# Fitting a helical minibinder to ribosomal protein bL9

This site on the bacterial large ribosomal subunit protein bL9 mixes aromatic and aliphatic side chains with exposed backbone and positive charges. A binder has to cover the greasy parts without leaving polar groups buried and unpaired.

Target sequence: MKIILKKDIAGLGLKSEVKEVANGYAQNFLIGRGFAEMATPAKVKHAEKQAAKRAAEAEAAKATLESALSKLKGKGLIIRATANEKDHLFEAVSAATIAAHLKDIVGVEVEASSIHTEYPIKALGEHMVAVIVGKDSVPVKIKIEST

Starting binder, 76 residues: SNEEMAIMRTNAKALLKALKAKGLKSAKDTIAQTEATLKEVDAFDPDKDSDALRKRLQQKSYDLMEKIILLLEAAQ

All structures and changes in binding described here come from computation, and none is confirmed by measurement. The binder meets the target with helices 1 and 3. Each design makes one or more swaps in the reference, the best binder up to that point.

## 1. Ala14 to Gly

Binder Ala14, in helix 1, grazes target Gly11. As far as predicted binding goes, the swap is beneficial, and it enters the reference. Gly14 also just grazes Gly11, while binder Asn11 gains contact with target Tyr25 and binder Leu15 leaves Gly11. Removing the methyl may let the helix settle differently.

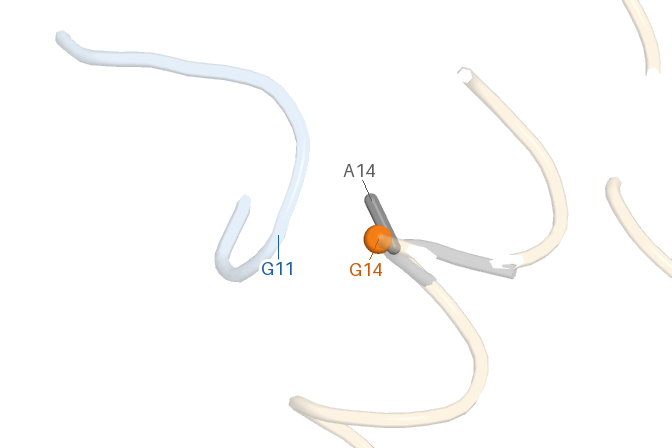
Ala14 to Gly beside target Gly11, with the old side chain gray, the new one orange and the target blue. Here and below, any dashes link polar atoms that lie close in one sampled model; the text goes by what most predictions agree on, which may be fewer bonds.

## 2. Asn11 to Asp

Binder Asn11, in helix 1, hydrogen-bonds to target Tyr25 and the backbone of Glu20 and Ala22, and touches Val21. Set against the reference, the variant is a stronger predicted binder and replaces it. Asp11 keeps the Tyr25 bond, trading the backbone bonds for contact with target Leu12 and a salt bridge to Lys19. The new charge pair plausibly explains the gain.

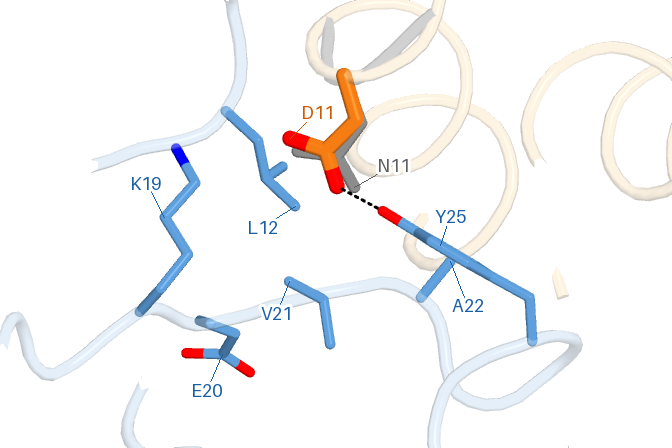
Asn11 to Asp, overlaid near target Leu12, Lys19, Glu20, Ala22 and Tyr25.

## 3. Ala18 to His, Leu70 to Gln

Binder Ala18, in helix 1, touches target Ala10, and Leu70, in helix 3, lies against target Phe29. For the binder carrying both swaps, modelled association is favored over the reference, and both carry forward. His18 spans target Ala10 and Gly11, while Gln70 makes no lasting contact. The binder shifts, moving its Glu4 from target Asn23 to Gly24 and Tyr25. Better loop coverage may help, but neither swap is tested alone.

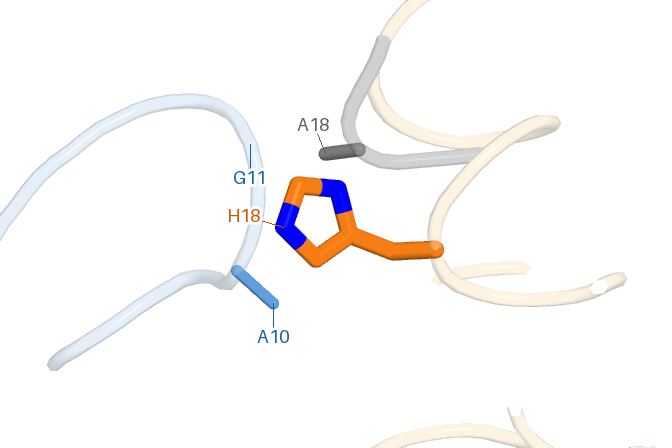
Ala18 to His beside target Ala10 and Gly11.

## 4. Glu4 to Arg

Binder Glu4, early in helix 1, rests against target Gly24 and Tyr25 and hydrogen-bonds to Asn28. In the predictions, the variant seems to bind far less strongly than the reference, which stands. It cannot be placed reliably on the target. A long, positive side chain may be unwelcome at the start of the target's helix.

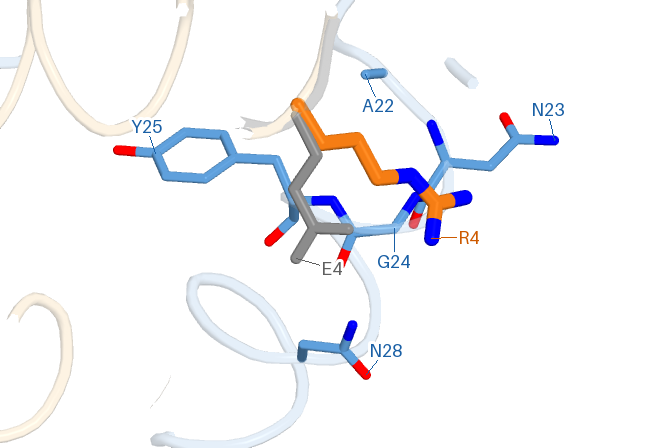
Glu4 to Arg, overlaid near target Gly24, Tyr25 and Asn28.

## 5. Glu3 to Ala, Glu4 to Lys, Glu66 to Lys

Binder Glu3 touches target Ala22, and Glu4 meets target Gly24, Tyr25 and Asn28. In helix 3, Glu66 pairs with target Arg33 and touches Phe35. The computed interaction loses much strength against the reference, so the swaps are dropped. No dependable binding geometry emerges. Replacing three acids and adding two lysines probably suits this positively charged site poorly, though no single swap can be blamed.

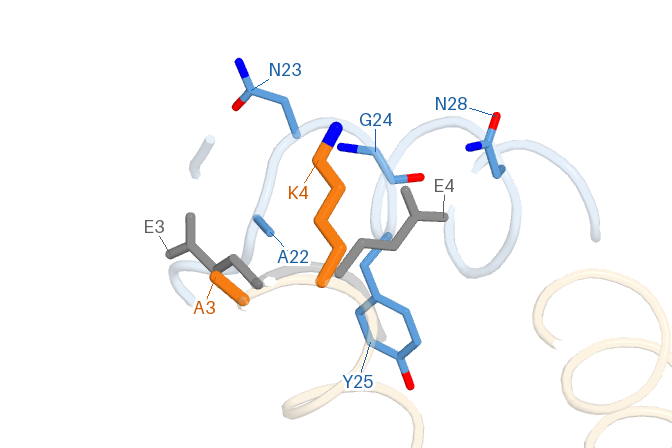
Glu4 to Lys and Glu3 to Ala, overlaid near target Ala22, Gly24, Tyr25 and Asn28.

## 6. Glu4 to Met

Binder Glu4 offers both a hydrogen bond to target Asn28 and contact with Gly24 and Tyr25. The swap's predicted effect on binding is neutral, and the reference stays. Met4 keeps the Gly24 and Tyr25 contacts without the bond, suggesting that covering this patch matters more than carrying a negative charge.

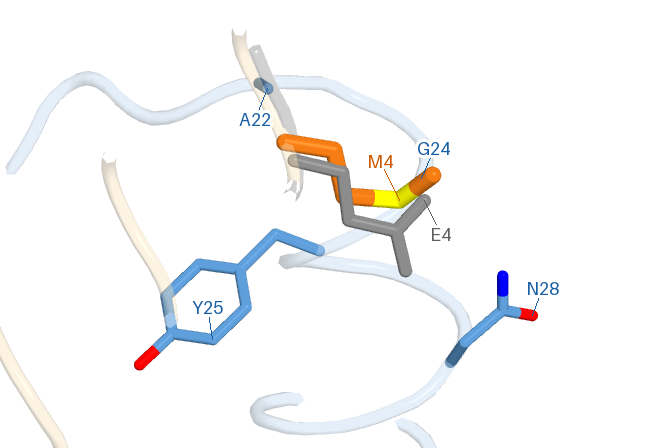
Glu4 to Met beside target Gly24, Tyr25 and Asn28.

## 7. Asp11 to Glu, Glu66 to Ala

Binder Asp11 now touches target Leu12 and hydrogen-bonds to Tyr25, while Glu66 meets target Arg33 and Phe35. For predicted binding, the pair is neutral and is not kept. Glu11 retains only nonpolar contact with Tyr25, and Ala66 only with Phe35. The salt bridge from position 66 appears dispensable here, although the swaps could offset each other.

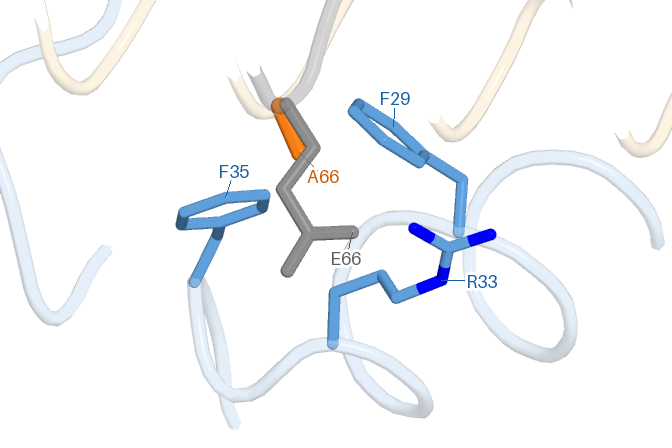
Glu66 to Ala beside target Phe29, Arg33 and Phe35.

## 8. Ile69 to Glu, Glu73 to Asp

In binder helix 3, Ile69 sits against target Ile9 and Phe35, and Glu73 pairs with target Lys7. Set against the reference, this variant is a weaker predicted binder and is discarded. Glu69 takes over the Lys7 salt bridge but loses Ile9, and Asp73 hardly reaches Lys7. Putting charge on a hydrophobic patch is a likely cost, though the shorter acid may contribute.

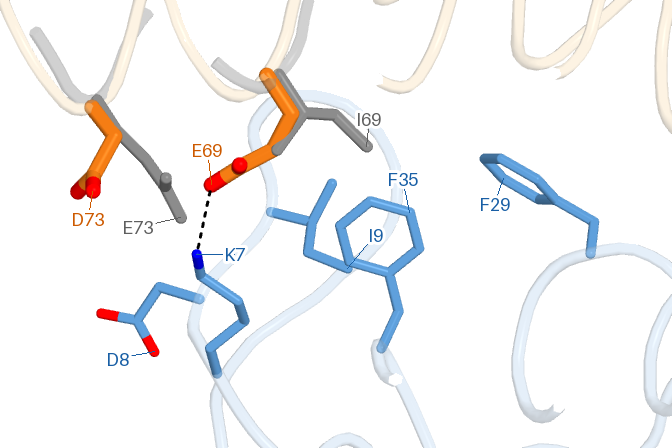
Ile69 to Glu and Glu73 to Asp beside target Lys7, Ile9 and Phe35.

## 9. Leu15 to Met, His18 to Leu, Tyr62 to Gln

Binder Leu15 and His18 cover the target loop from Ala10 to Leu12. Tyr62, in helix 3, lies against target Tyr25, Asn28 and Phe29. Modelled association is strongly disfavored relative to the reference, which is retained. The variant's position on the target is uncertain. Losing a ring from the aromatic cluster could be responsible, but so could the other swaps.

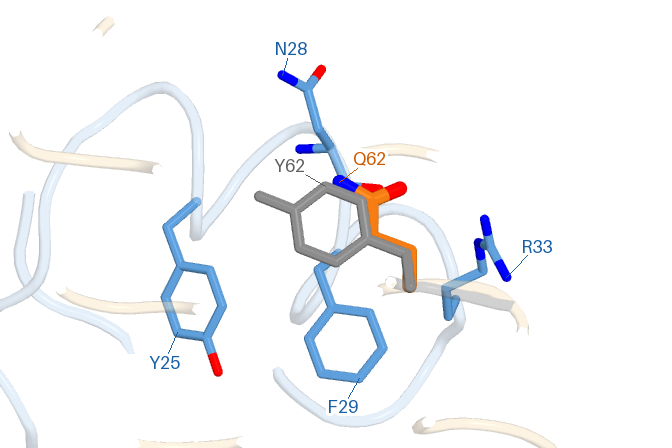
Tyr62 to Gln, overlaid near target Tyr25, Asn28 and Phe29.

## 10. Glu66 to Asp

Binder Glu66 bridges to target Arg33 and touches Phe35. The variant is expected to bind far less strongly than the reference and is set aside. Asp66 keeps the salt bridge and touches target Phe29 in place of Phe35. Ala66 preserves the Phe35 contact in design 7, so that contact may matter, but the contacts do not explain so large a loss.

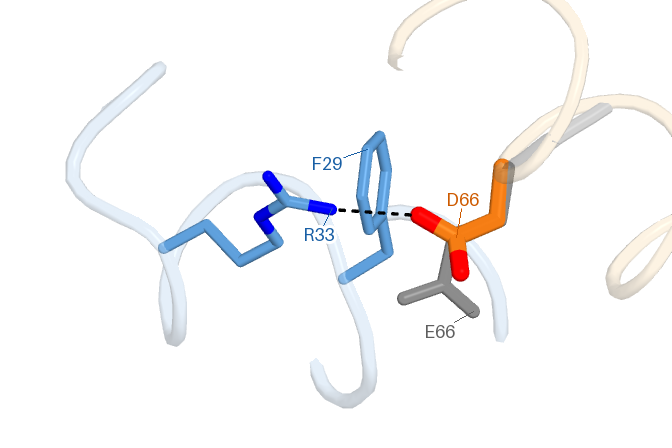
Glu66 to Asp, overlaid near target Phe29 and Arg33.

## 11. Glu4 to Asn, His18 to Tyr, Glu73 to Asp

Binder Glu4 meets target Gly24, Tyr25 and Asn28, His18 covers target Ala10 and Gly11, and Glu73 pairs with target Lys7. The computed interaction keeps the strength of the reference, which is unchanged. Asn4 hydrogen-bonds to the backbone of Gly24 and Tyr25, Tyr18 covers the same loop, and Asp73 holds the salt bridge. Each replacement seems to do a similar job.

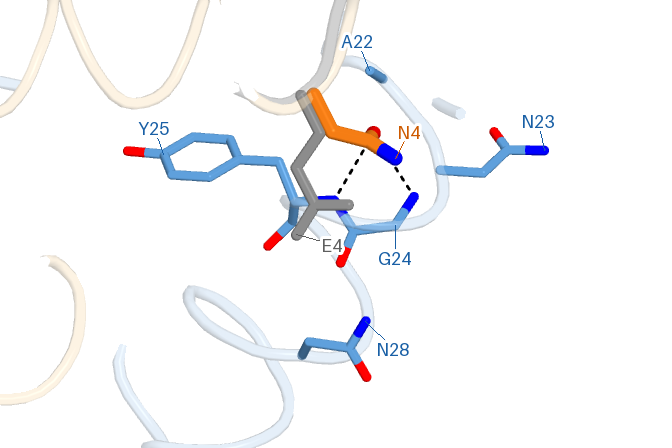
Glu4 to Asn beside target Gly24, Tyr25 and Asn28.

## 12. Asp11 to Gln, His18 to Ala

Binder Asp11 engages target Leu12 and Tyr25, and His18 lies over target Ala10 and Gly11. The predicted effect on binding is very unfavorable, and neither swap is kept. The modelled complex is too uncertain to read contacts from. Removing the acid and the ring together may loosen helix 1 at two points.

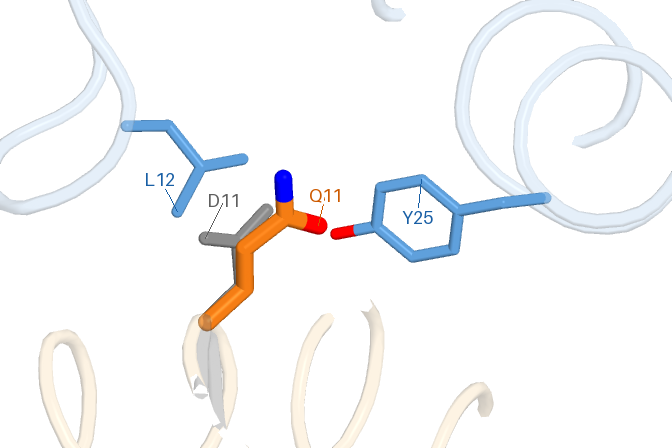
Asp11 to Gln, overlaid near target Leu12 and Tyr25.

## 13. Ile69 to Leu

Binder Ile69 nestles against target Ile9 and Phe35. As far as predicted binding goes, the swap is detrimental, so Ile69 stays. Leu69 touches the same residues, but binder Ile7 loses target Ala22 and binder Leu15 loses target Leu12. The different branching may disturb how helix 1 sits.

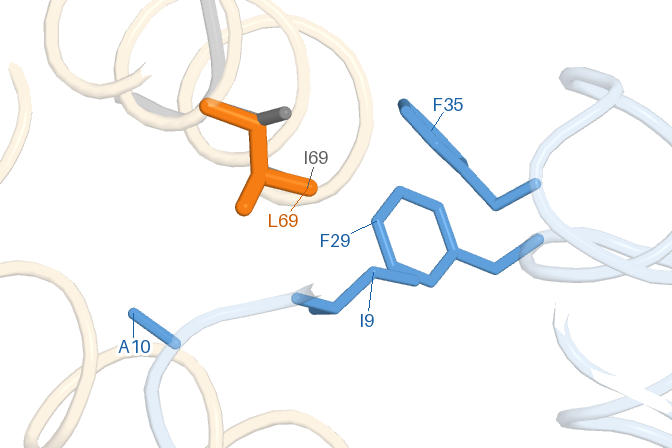
Ile69 to Leu beside target Ile9 and Phe35.

## 14. Ile7 to Asn, Arg54 to Gln, Lys60 to Gln

Binder Ile7, in helix 1, touches target Val21, Ala22 and Tyr25, while Arg54 and Lys60, in helix 3, have no persistent target contact. The variant is a stronger predicted binder than the reference and takes its place. Asn7 keeps Val21 and Tyr25 and hydrogen-bonds to the Ala22 backbone, and neither glutamine engages the target. The new bond, the reduced positive charge or both may account for the gain.

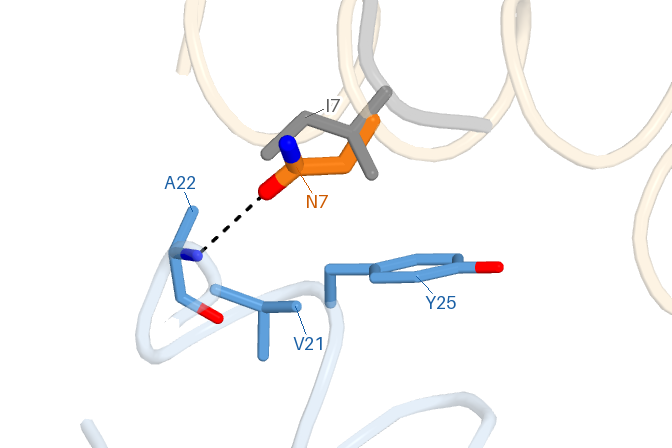
Ile7 to Asn beside target Val21, Ala22 and Tyr25.

## 15. Glu4 to Gly, Met65 to Ser, Glu66 to Tyr

Binder Glu4 meets target Gly24, Tyr25 and Asn28. In helix 3, Met65 lies against target Tyr25 and Phe29, and Glu66 against target Arg33 and Phe35. Modelled association is heavily disfavored relative to the reference, and the swaps are dropped. Gly4 loses steady contact, Ser65 only brushes Tyr25, and Tyr66 touches Phe29 alone. Thinner packing around Tyr25 probably contributes.

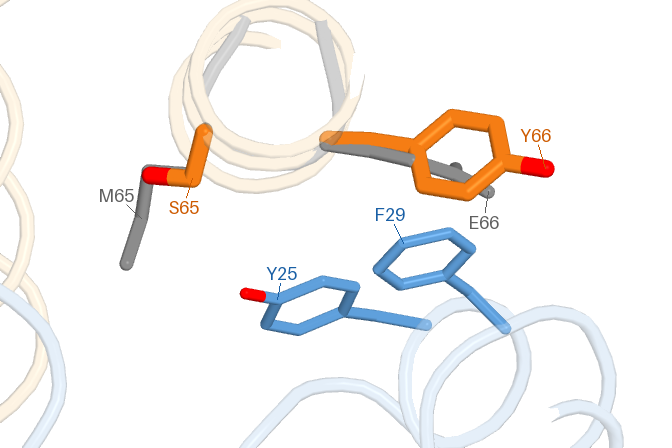
Glu66 to Tyr and Met65 to Ser, overlaid near target Tyr25 and Phe29.

## 16. Glu3 to Leu, Glu4 to Thr, Gln59 to Gly

Binder Glu3 skims target Ala22, Glu4 meets target Gly24, Tyr25 and Asn28, and Gln59, in helix 3, skims target Arg33. The variant is predicted to bind far less strongly than the reference and is not adopted. The binder shifts: Leu3 brushes target Glu20, Thr4 moves to Ala22, and Gly59 has no steady partner. Binder Asn7 loses its Ala22 bond and, like binder Met8, leaves Tyr25. This displacement may explain the loss, and glycine may also weaken helix 3.

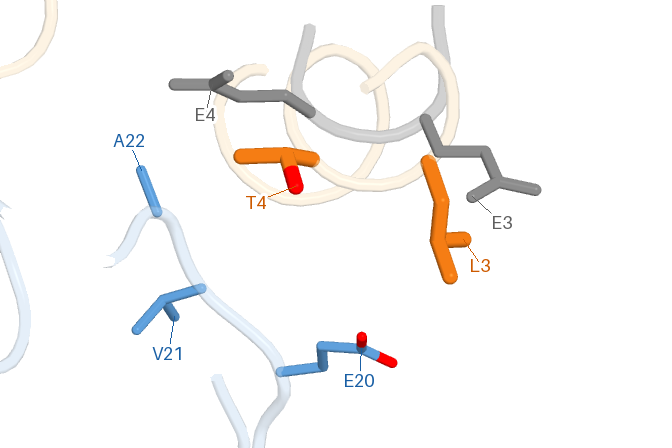
Glu4 to Thr and Glu3 to Leu, overlaid near target Glu20, Val21 and Ala22.

## What the target wants

Design 14 is the best overall, with far better predicted binding than the start. It carries Asn7, Asp11, Gly14, His18, Gln54, Gln60 and Gln70.

Final sequence: SNEEMANMRTDAKGLLKHLKAKGLKSAKDTIAQTEATLKEVDAFDPDKDSDALQKRLQQQSYDLMEKIIQLLEAAQ

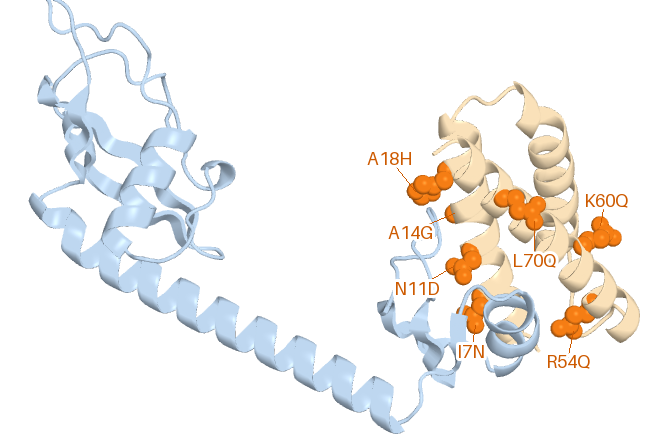
The final complex, with the target pale blue, the binder pale orange and side chains that differ from the start as orange spheres.

On binder helix 1, the predictions favor side chains that surround target Tyr25 while meeting nearby polar groups. Asp is preferred to Asn at 11, Gly to Ala at 14, and position 4 accepts Glu, Met or Asn, all of which reach target Gly24 and Tyr25. Combined swaps also support Asn at 7, bonded to the target backbone, and His or Tyr at 18, over the target loop.

On helix 3, they favor a hydrophobic center of Tyr62, Met65 and Ile69 against target Tyr25, Phe29, Ile9 and Phe35, although only Ile69 is tested alone. Acids line the edge, with binder Asp63 and Glu66 facing target Arg33 and binder Glu73 facing target Lys7.

The predictions argue against Arg at 4, Asp at 66 and Leu at 69, so even conservative swaps need care. Less directly, they discourage adding positive charge, or putting small or polar side chains in the hydrophobic center.